Editing a nanobody against an Alistipes phosphopantetheinyl transferase

The target is the siderophore synthetase phosphopantetheinyl transferase subunit from unclassified Alistipes.

Target sequence: MPLIYRSELPNGLIALWKIDESETELRSLCTPQERIYASERLTTGNRRKEWLAWHALLHETTSQAETGYDPNGAPVLKSGEYIGVSHTKGYAAVIIAKTPCAVDIELRNRNFLKAAPKYLSPDERQRFGTEGDLPGKIWCAKETLYKWARIPETDFLRDIRIDAVDPVYGTLRGTIREYGVTLQDCSNETLFMIYCFGNRIPERENR

Starting nanobody, numbered sequentially along the chain: DVQLVESGGGLVQPGGSLRLSCAASESNIFFPQEAWYRQGPGEQRELVAVISYDGRTRYADSVKGRFTISRDNAKNMVYLLMSNLRPEDTAVYYCNRIGHVPWGQGTQVTVSS

Predicted structure:
Amino acid sequence: MPLIYRSELPNGLIALWKIDESETELRSLCTPQERIYASERLTTGNRRKEWLAWHALLHETTSQAETGYDPNGAPVLKSGEYIGVSHTKGYAAVIIAKTPCAVDIELRNRNFLKAAPKYLSPDERQRFGTEGDLPGKIWCAKETLYKWARIPETDFLRDIRIDAVDPVYGTLRGTIREYGVTLQDCSNETLFMIYCFGNRIPERENR
Amino acid sequence: DVQLVESGGGLVQPGGSLRLSCAASESNIFFPQEAWYRQGPGEQRELVAVISYDGRTRYADSVKGRFTISRDNAKNMVYLLMSNLRPEDTAVYYCNRIGHVPWGQGTQVTVSS
Repeated sequence: MPLIYRSELPNGLIALWKIDESETELRSLCTPQERIYASERLTTGNRRKEWLAWHALLHETTSQAETGYDPNGAPVLKSGEYIGVSHTKGYAAVIIAKTPCAVDIELRNRNFLKAAPKYLSPDERQRFGTEGDLPGKIWCAKETLYKWARIPETDFLRDIRIDAVDPVYGTLRGTIREYGVTLQDCSNETLFMIYCFGNRIPERENR
Repeated sequence: DVQLVESGGGLVQPGGSLRLSCAASESNIFFPQEAWYRQGPGEQRELVAVISYDGRTRYADSVKGRFTISRDNAKNMVYLLMSNLRPEDTAVYYCNRIGHVPWGQGTQVTVSS
């Protein structure tokens, strides 16, 4: 089944698609314009399937599915709502909201510890450890924060901090530069999947 | 859209037990975190129990030791086993995904002698 997760959010939606379809099947779920774009602009079969899949996901989840790209190459909705997209081998995810939003998905079997010196601070290693799921979830959360905030020249180690994790409610609290947000963890046994939404409001100290 | 349907409510004497069930309308959709809430007469809806996808749980203090939340991921079912029921447990019980806005009809639990 292609759609494997969908949730209504207070001001949007989030969804996950398992890519079981052939490229031909995915093309049949897309517009002629999308099919042309995929053929002309996307050079590898995996990239085409992932691109077609998240567009098919859009058509399944919203009537306002027409997209474009901003100057930095990030997708935008022509409806004016915010969109976040993430894809990996075999999966595509989309978040749509009336506020800035982002989603990140990662395969669980990736070696997250290899890059850990570049994104896990000494404090984070002490507080959360380096065993089990937490390195991958923290990486995924920091990718989500980065995409949500859209601040240029952000360093994952220096500029992004995970402040708290609640594995029962499936939440994380994170800060990027002066902005904080709660992130939602809807991971399963195959994927880390983390999203957030909200206006960027500085977490100023008392003034 | 995916709907959650509550069932298993009823009238029970103090000290009795009930098992509530929560089912999704589509069996291929997974649920990362599921929760049971309740709303008594004139009260706000309160969180009762939560279960993560991998089976970790948390309970409200008022029900800890008496209620057990569980899930069957193969059947996309979530359950609330309520034991040693008290009159103050009388409420409409709702299941919902954490962060999901639409609420179902709920199922009434009445604890009365």

All structures and binding outcomes here are computed, not measured.

1. The first trial edits the starting binder, our initial reference, with R58->H/I98->L. R58 forms a salt bridge with target D166 and rests on V168 and Y169, while I98 grazes target Y169. The variant is predicted to bind far less strongly than the reference. No reliable pose emerges. Losing the salt bridge is a plausible cause, since histidine is mostly uncharged, but the edits cannot be separated.

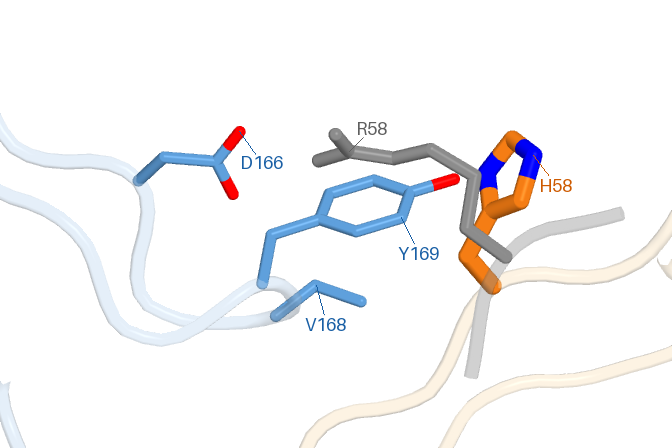
R58->H beside target D166, V168 and Y169, with the old side chain gray, the new one orange and target residues blue. In every panel, a dashed line is a polar contact in that particular model; the description keeps to bonds found in a majority of the models.

2. In P32->R/V101->I, the original CDR1 proline lies against target Y5 and C186, and the CDR3 valine brushes target E8. All told, the variant is expected to bind far more weakly. Its placement is uncertain, but a long, charged arginine may not suit the site of a compact ring.

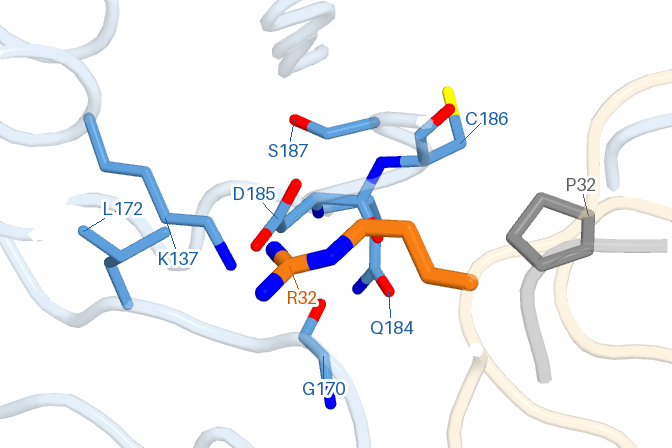
P32->R overlaid on the reference pose, near target K137, Q184, D185 and C186.

3. Next comes F30->L/R97->S. F30 pairs its backbone with target I4 and nestles against I4, Y5, L16 and N188, while R97 hydrogen-bonds to the backbone of target R6. On a quick pass, the pair seems to hurt predicted binding badly. The complex is unresolved; lost aromatic surface, a lost hydrogen bond or both could be responsible.

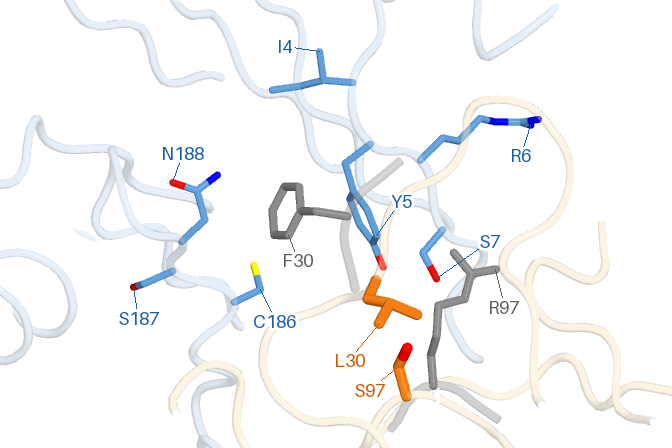
F30->L/R97->S with target I4, Y5, R6 and N188.

4. R56->G/R58->S replaces two CDR2 arginines, the first resting on target P167 and the second paired with target D166. Swapping these in is expected to leave a much weaker binder. No pose is dependable, though such small residues probably give up both packing and charge pairing.

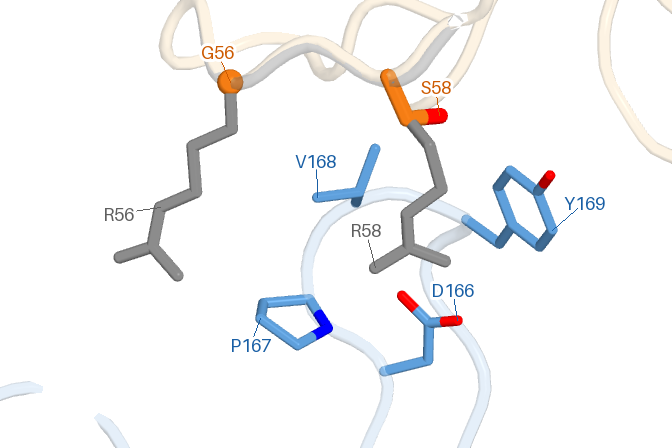
R56->G/R58->S overlaid on the reference pose, with target D166 through Y169.

5. R56->Y/P102->H changes the arginine on target P167 and a CDR3 proline that skims target E8. Once these edits are made, the binder is predicted to bind more tightly, and it becomes the reference. Y56 covers target P167 and V168, and H102 contacts and hydrogen-bonds to target E8. Binder D1 no longer sits near the like charge of E8, while binder I29 leaves target Y5. Either edit could supply the gain.

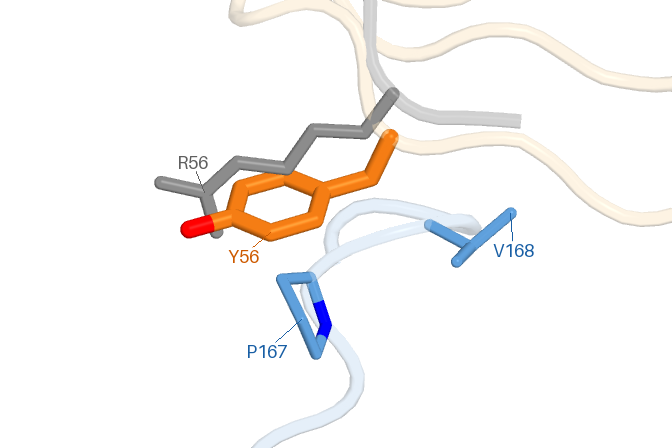
R56->Y beside target P167 and V168.

6. P32->I/R58->V alters the proline against target Y5 and C186 and the arginine paired with target D166. The computed binding call is greatly weakened relative to the reference. No convincing pose is found. Valine cannot form the salt bridge, and isoleucine may loosen a loop shaped by proline.

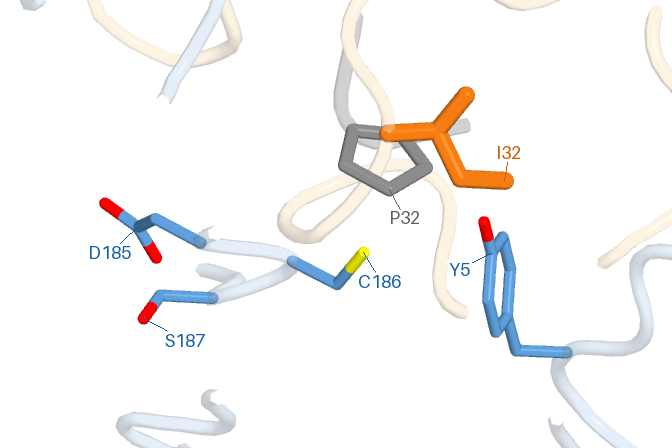
P32->I overlaid on the reference pose, near target Y5, D185 and C186.

7. Q33->S shortens a CDR1 glutamine that lies on target Y169 and hydrogen-bonds to target Q184 and the D185 backbone. It seems from the prediction that this variant binds less strongly than the reference. S33 keeps the Y169 contact and bonds to the target V168 backbone, but is probably too short to reach the earlier partners. Binder D1 also returns near target E8.

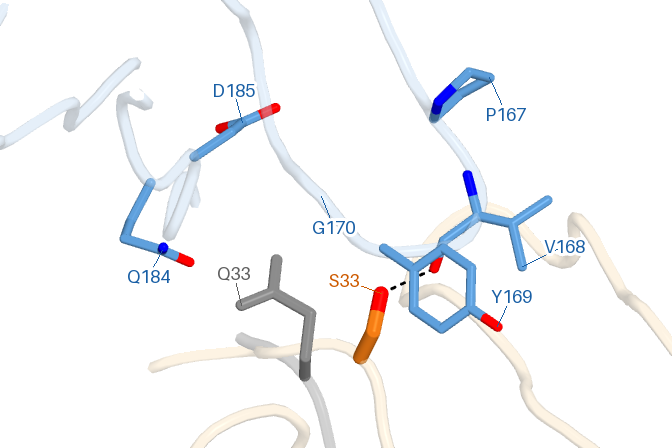
Q33->S among target V168, Y169, Q184 and D185.

8. V50->F/V101->Y introduces two aromatic rings. V50, in CDR2, sits on target V168 and Y169; in the current reference, V101 pairs its backbone with target E8 and contacts E8, L9 and P10. All told, modelled binding is far weaker. Without a trustworthy pose, crowding at either site is only an inference.

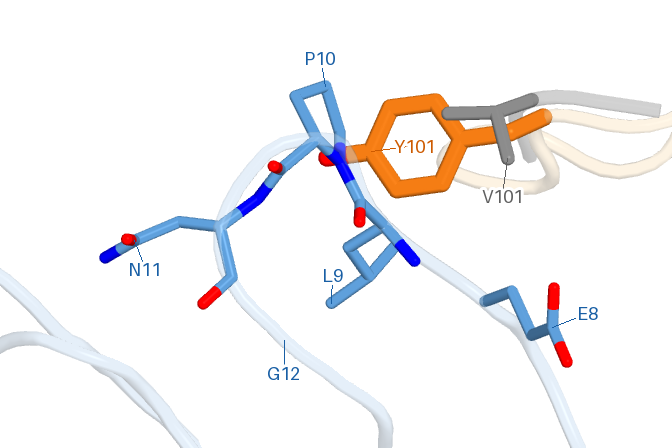
V101->Y overlaid on the reference pose, beside target E8, L9 and P10.

9. Y56->L replaces the tyrosine covering target P167 and V168. A quick look suggests that it helps predicted binding, and the variant becomes the reference. L56 retains only the P167 contact, so the contacts do not explain the gain. Leucine may simply fit that nonpolar ring more comfortably.

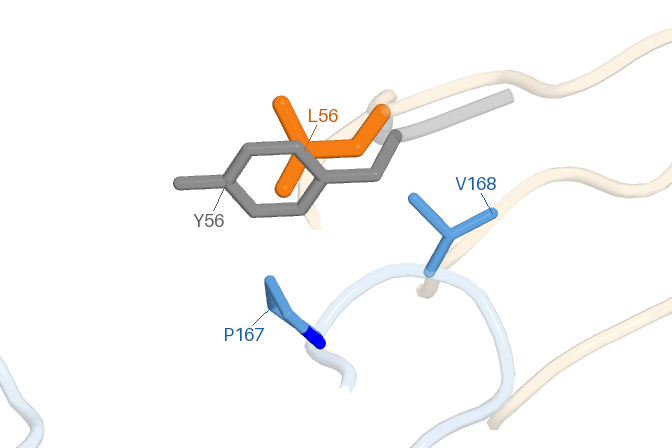
Y56->L beside target P167 and V168.

10. T57->S removes a methyl group from a CDR2 residue in marginal contact with target V168. Swapping it in is predicted to leave an about equally good binder, and it is not kept. S57 stays at the fringe, where the methyl probably matters little. Elsewhere, binder N28 loses its packing against target M1.

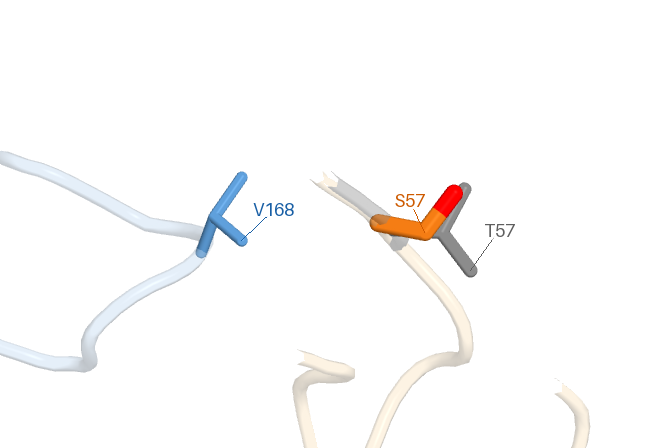
T57->S beside target V168.

11. I29->V trims a CDR1 side chain resting on target I4. Once the edit is made, the binder is expected to bind much as before, so the reference stands. V29 still reaches I4, suggesting that the extra carbon adds little.

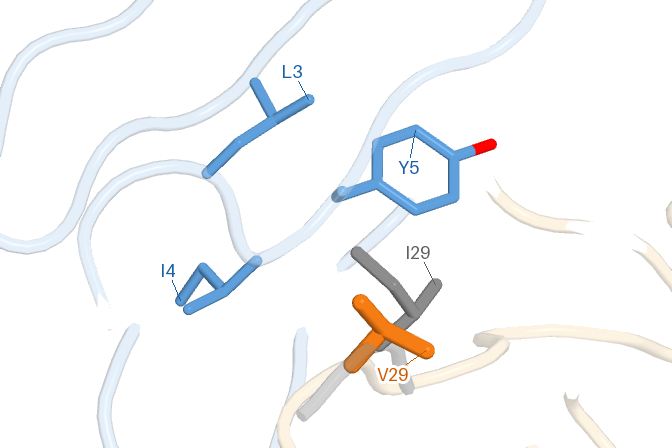
I29->V with target L3, I4 and Y5.

12. F30->L/H100->N changes the ring against target I4, Y5, L16 and N188, plus a CDR3 histidine that touches and hydrogen-bonds to target S7 and the E8 backbone. The predicted binding call is sharply weakened, with no settled pose. Both variants containing F30->L fare poorly, which suggests the ring matters, although neither isolates it.

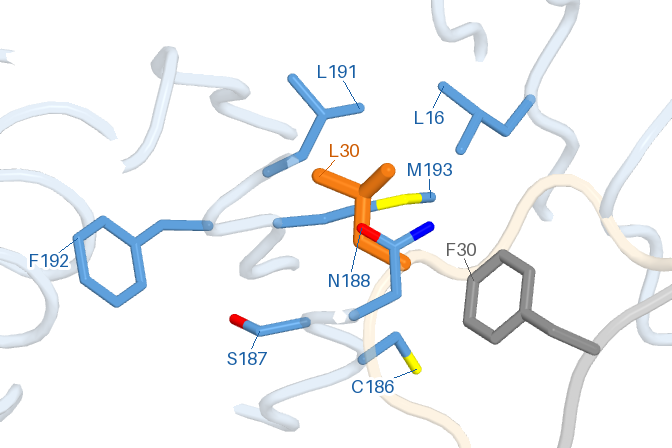
F30->L overlaid on the reference pose, near target L16, C186 and N188.

13. P32->M/V101->Y revisits the proline on target Y5 and C186 and the valine along target E8 to P10. It seems, by computation, that the variant binds far less strongly than the reference. Its contacts cannot be assigned reliably. Lost loop rigidity or added bulk could each be the cause.

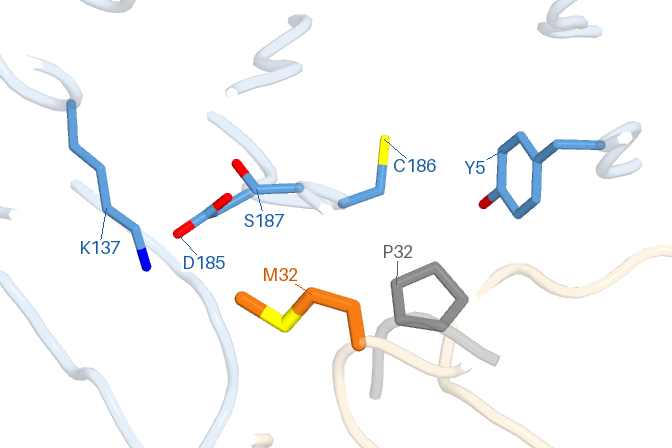
P32->M with target Y5, K137, D185 and C186.

14. R97->K keeps the positive charge of a CDR3 residue bonded to the target R6 backbone. All told, the variant is predicted to bind more weakly. K97 preserves that bond, but binder Q33 loses its bond to target Q184, and binder H100 loses hold of target S7. Arginine may therefore help position other interface residues.

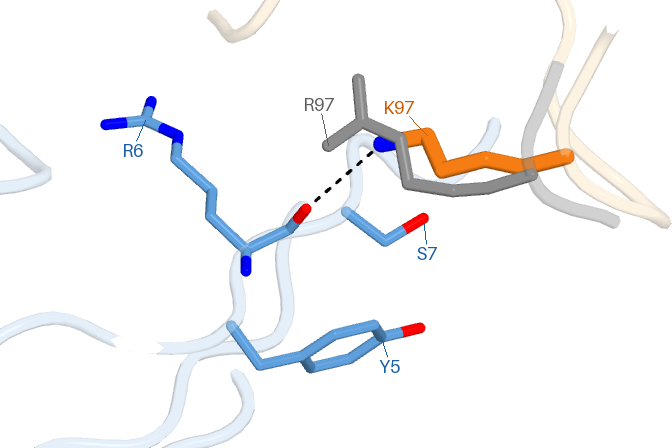
R97->K beside target Y5, R6 and S7.

15. In Q33->H/Y53->L, the original glutamine bonds to target Q184 and D185, and the CDR2 tyrosine lies on target N188 and E189, hydrogen-bonding to the latter. On a quick pass, the pair seems to hurt modelled binding. H33 bonds to the target V168 and D185 backbones but misses Q184, and L53 keeps only target N188. Binder I29 gains target L3, while binder S52 leaves target V168. Either missing hydrogen bond could explain the decline.

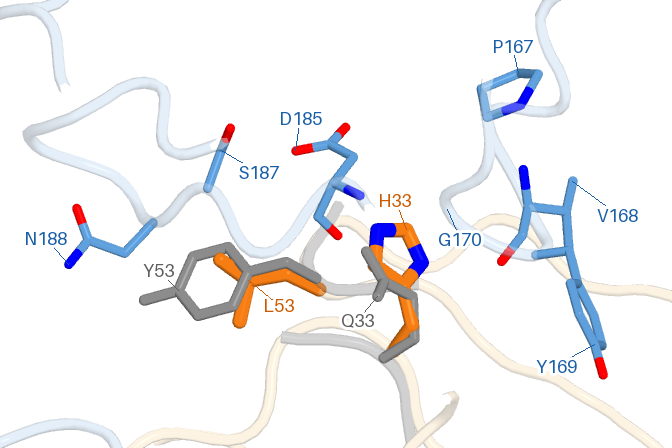
Q33->H/Y53->L with target V168, Y169, D185 and N188.

16. E26->M/V50->Y changes a CDR1 glutamate that scarcely reaches target M1 and the valine on target V168 and Y169. Swapping these in is expected to leave a far weaker binder. No credible pose results. As in trial 8, a ring at binder position 50 may be too large, though it is never tested alone.

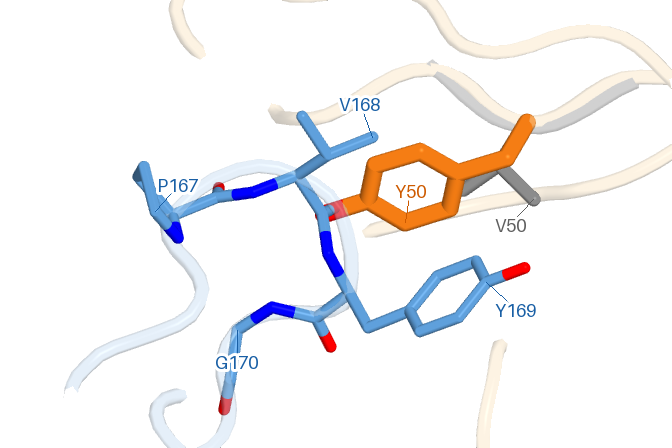
V50->Y overlaid on the reference pose, with target P167 through G170.

17. P32->N/Q33->F replaces the proline on target Y5 and C186 and the glutamine bonded to target Q184 and D185. Once both are changed, the binder is predicted to bind far more loosely. The pose is undetermined, but asparagine lacks proline's rigidity and phenylalanine cannot make glutamine's side-chain hydrogen bonds, so both may contribute.

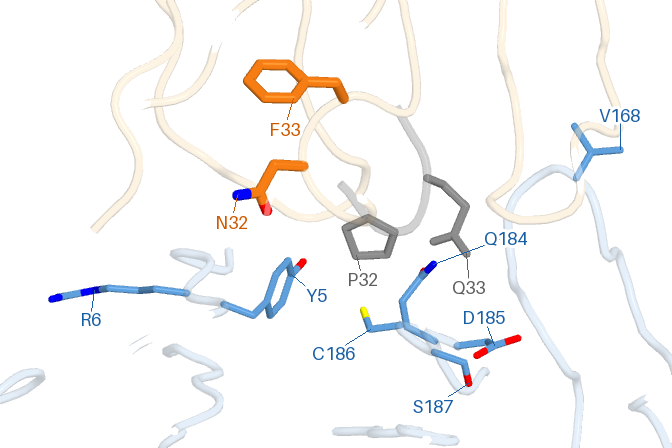
P32->N/Q33->F overlaid on the reference pose, near target Y5, Q184, D185 and C186.

The best design comes from trial 9 and carries R56->L/P102->H relative to the start. It is predicted to bind far better than the starting nanobody, with moderate confidence in the modelled interface.

Final sequence: DVQLVESGGGLVQPGGSLRLSCAASESNIFFPQEAWYRQGPGEQRELVAVISYDGLTRYADSVKGRFTISRDNAKNMVYLLMSNLRPEDTAVYYCNRIGHVHWGQGTQVTVSS

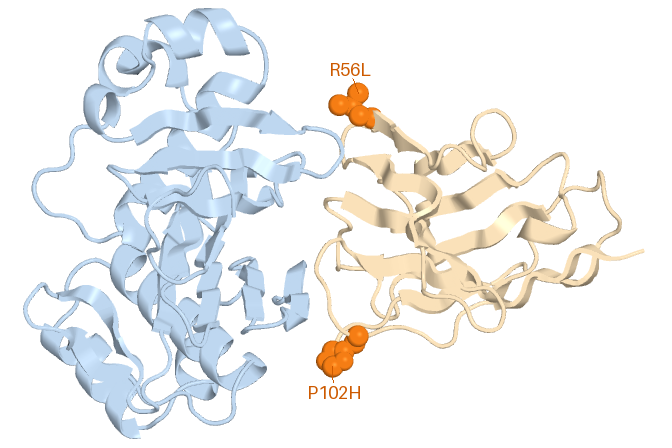
The final complex, with the target pale blue, the binder pale orange and the side chains from R56->L/P102->H as orange spheres.

The predictions favor a binder that spans the target strand from I4 to L9 and the segments around V168 and C186. In CDR1, they favor aromatic F30 against target I4, Y5 and L16, compact P32 against target Y5 and C186, and polar Q33 reaching target Q184 and D185. In CDR2, they favor small, nonpolar V50 on target V168 and Y169, Y53 bonded to target E189, leucine at 56 on target P167, and positive R58 opposite target D166. In CDR3, they favor arginine over lysine at 97, with H100, V101 and H102 along target S7 to P10. In the final model, H102 touches target E8 without its earlier hydrogen bond.

Single edits support the preferences at binder positions 33, 56 and 97; the others rest on paired edits and modelled contacts. Small trims at 29 and 57 appear tolerated. The predictions argue against replacing binder F30, P32 or R58, shortening Q33, or putting aromatic rings at 50 or 101.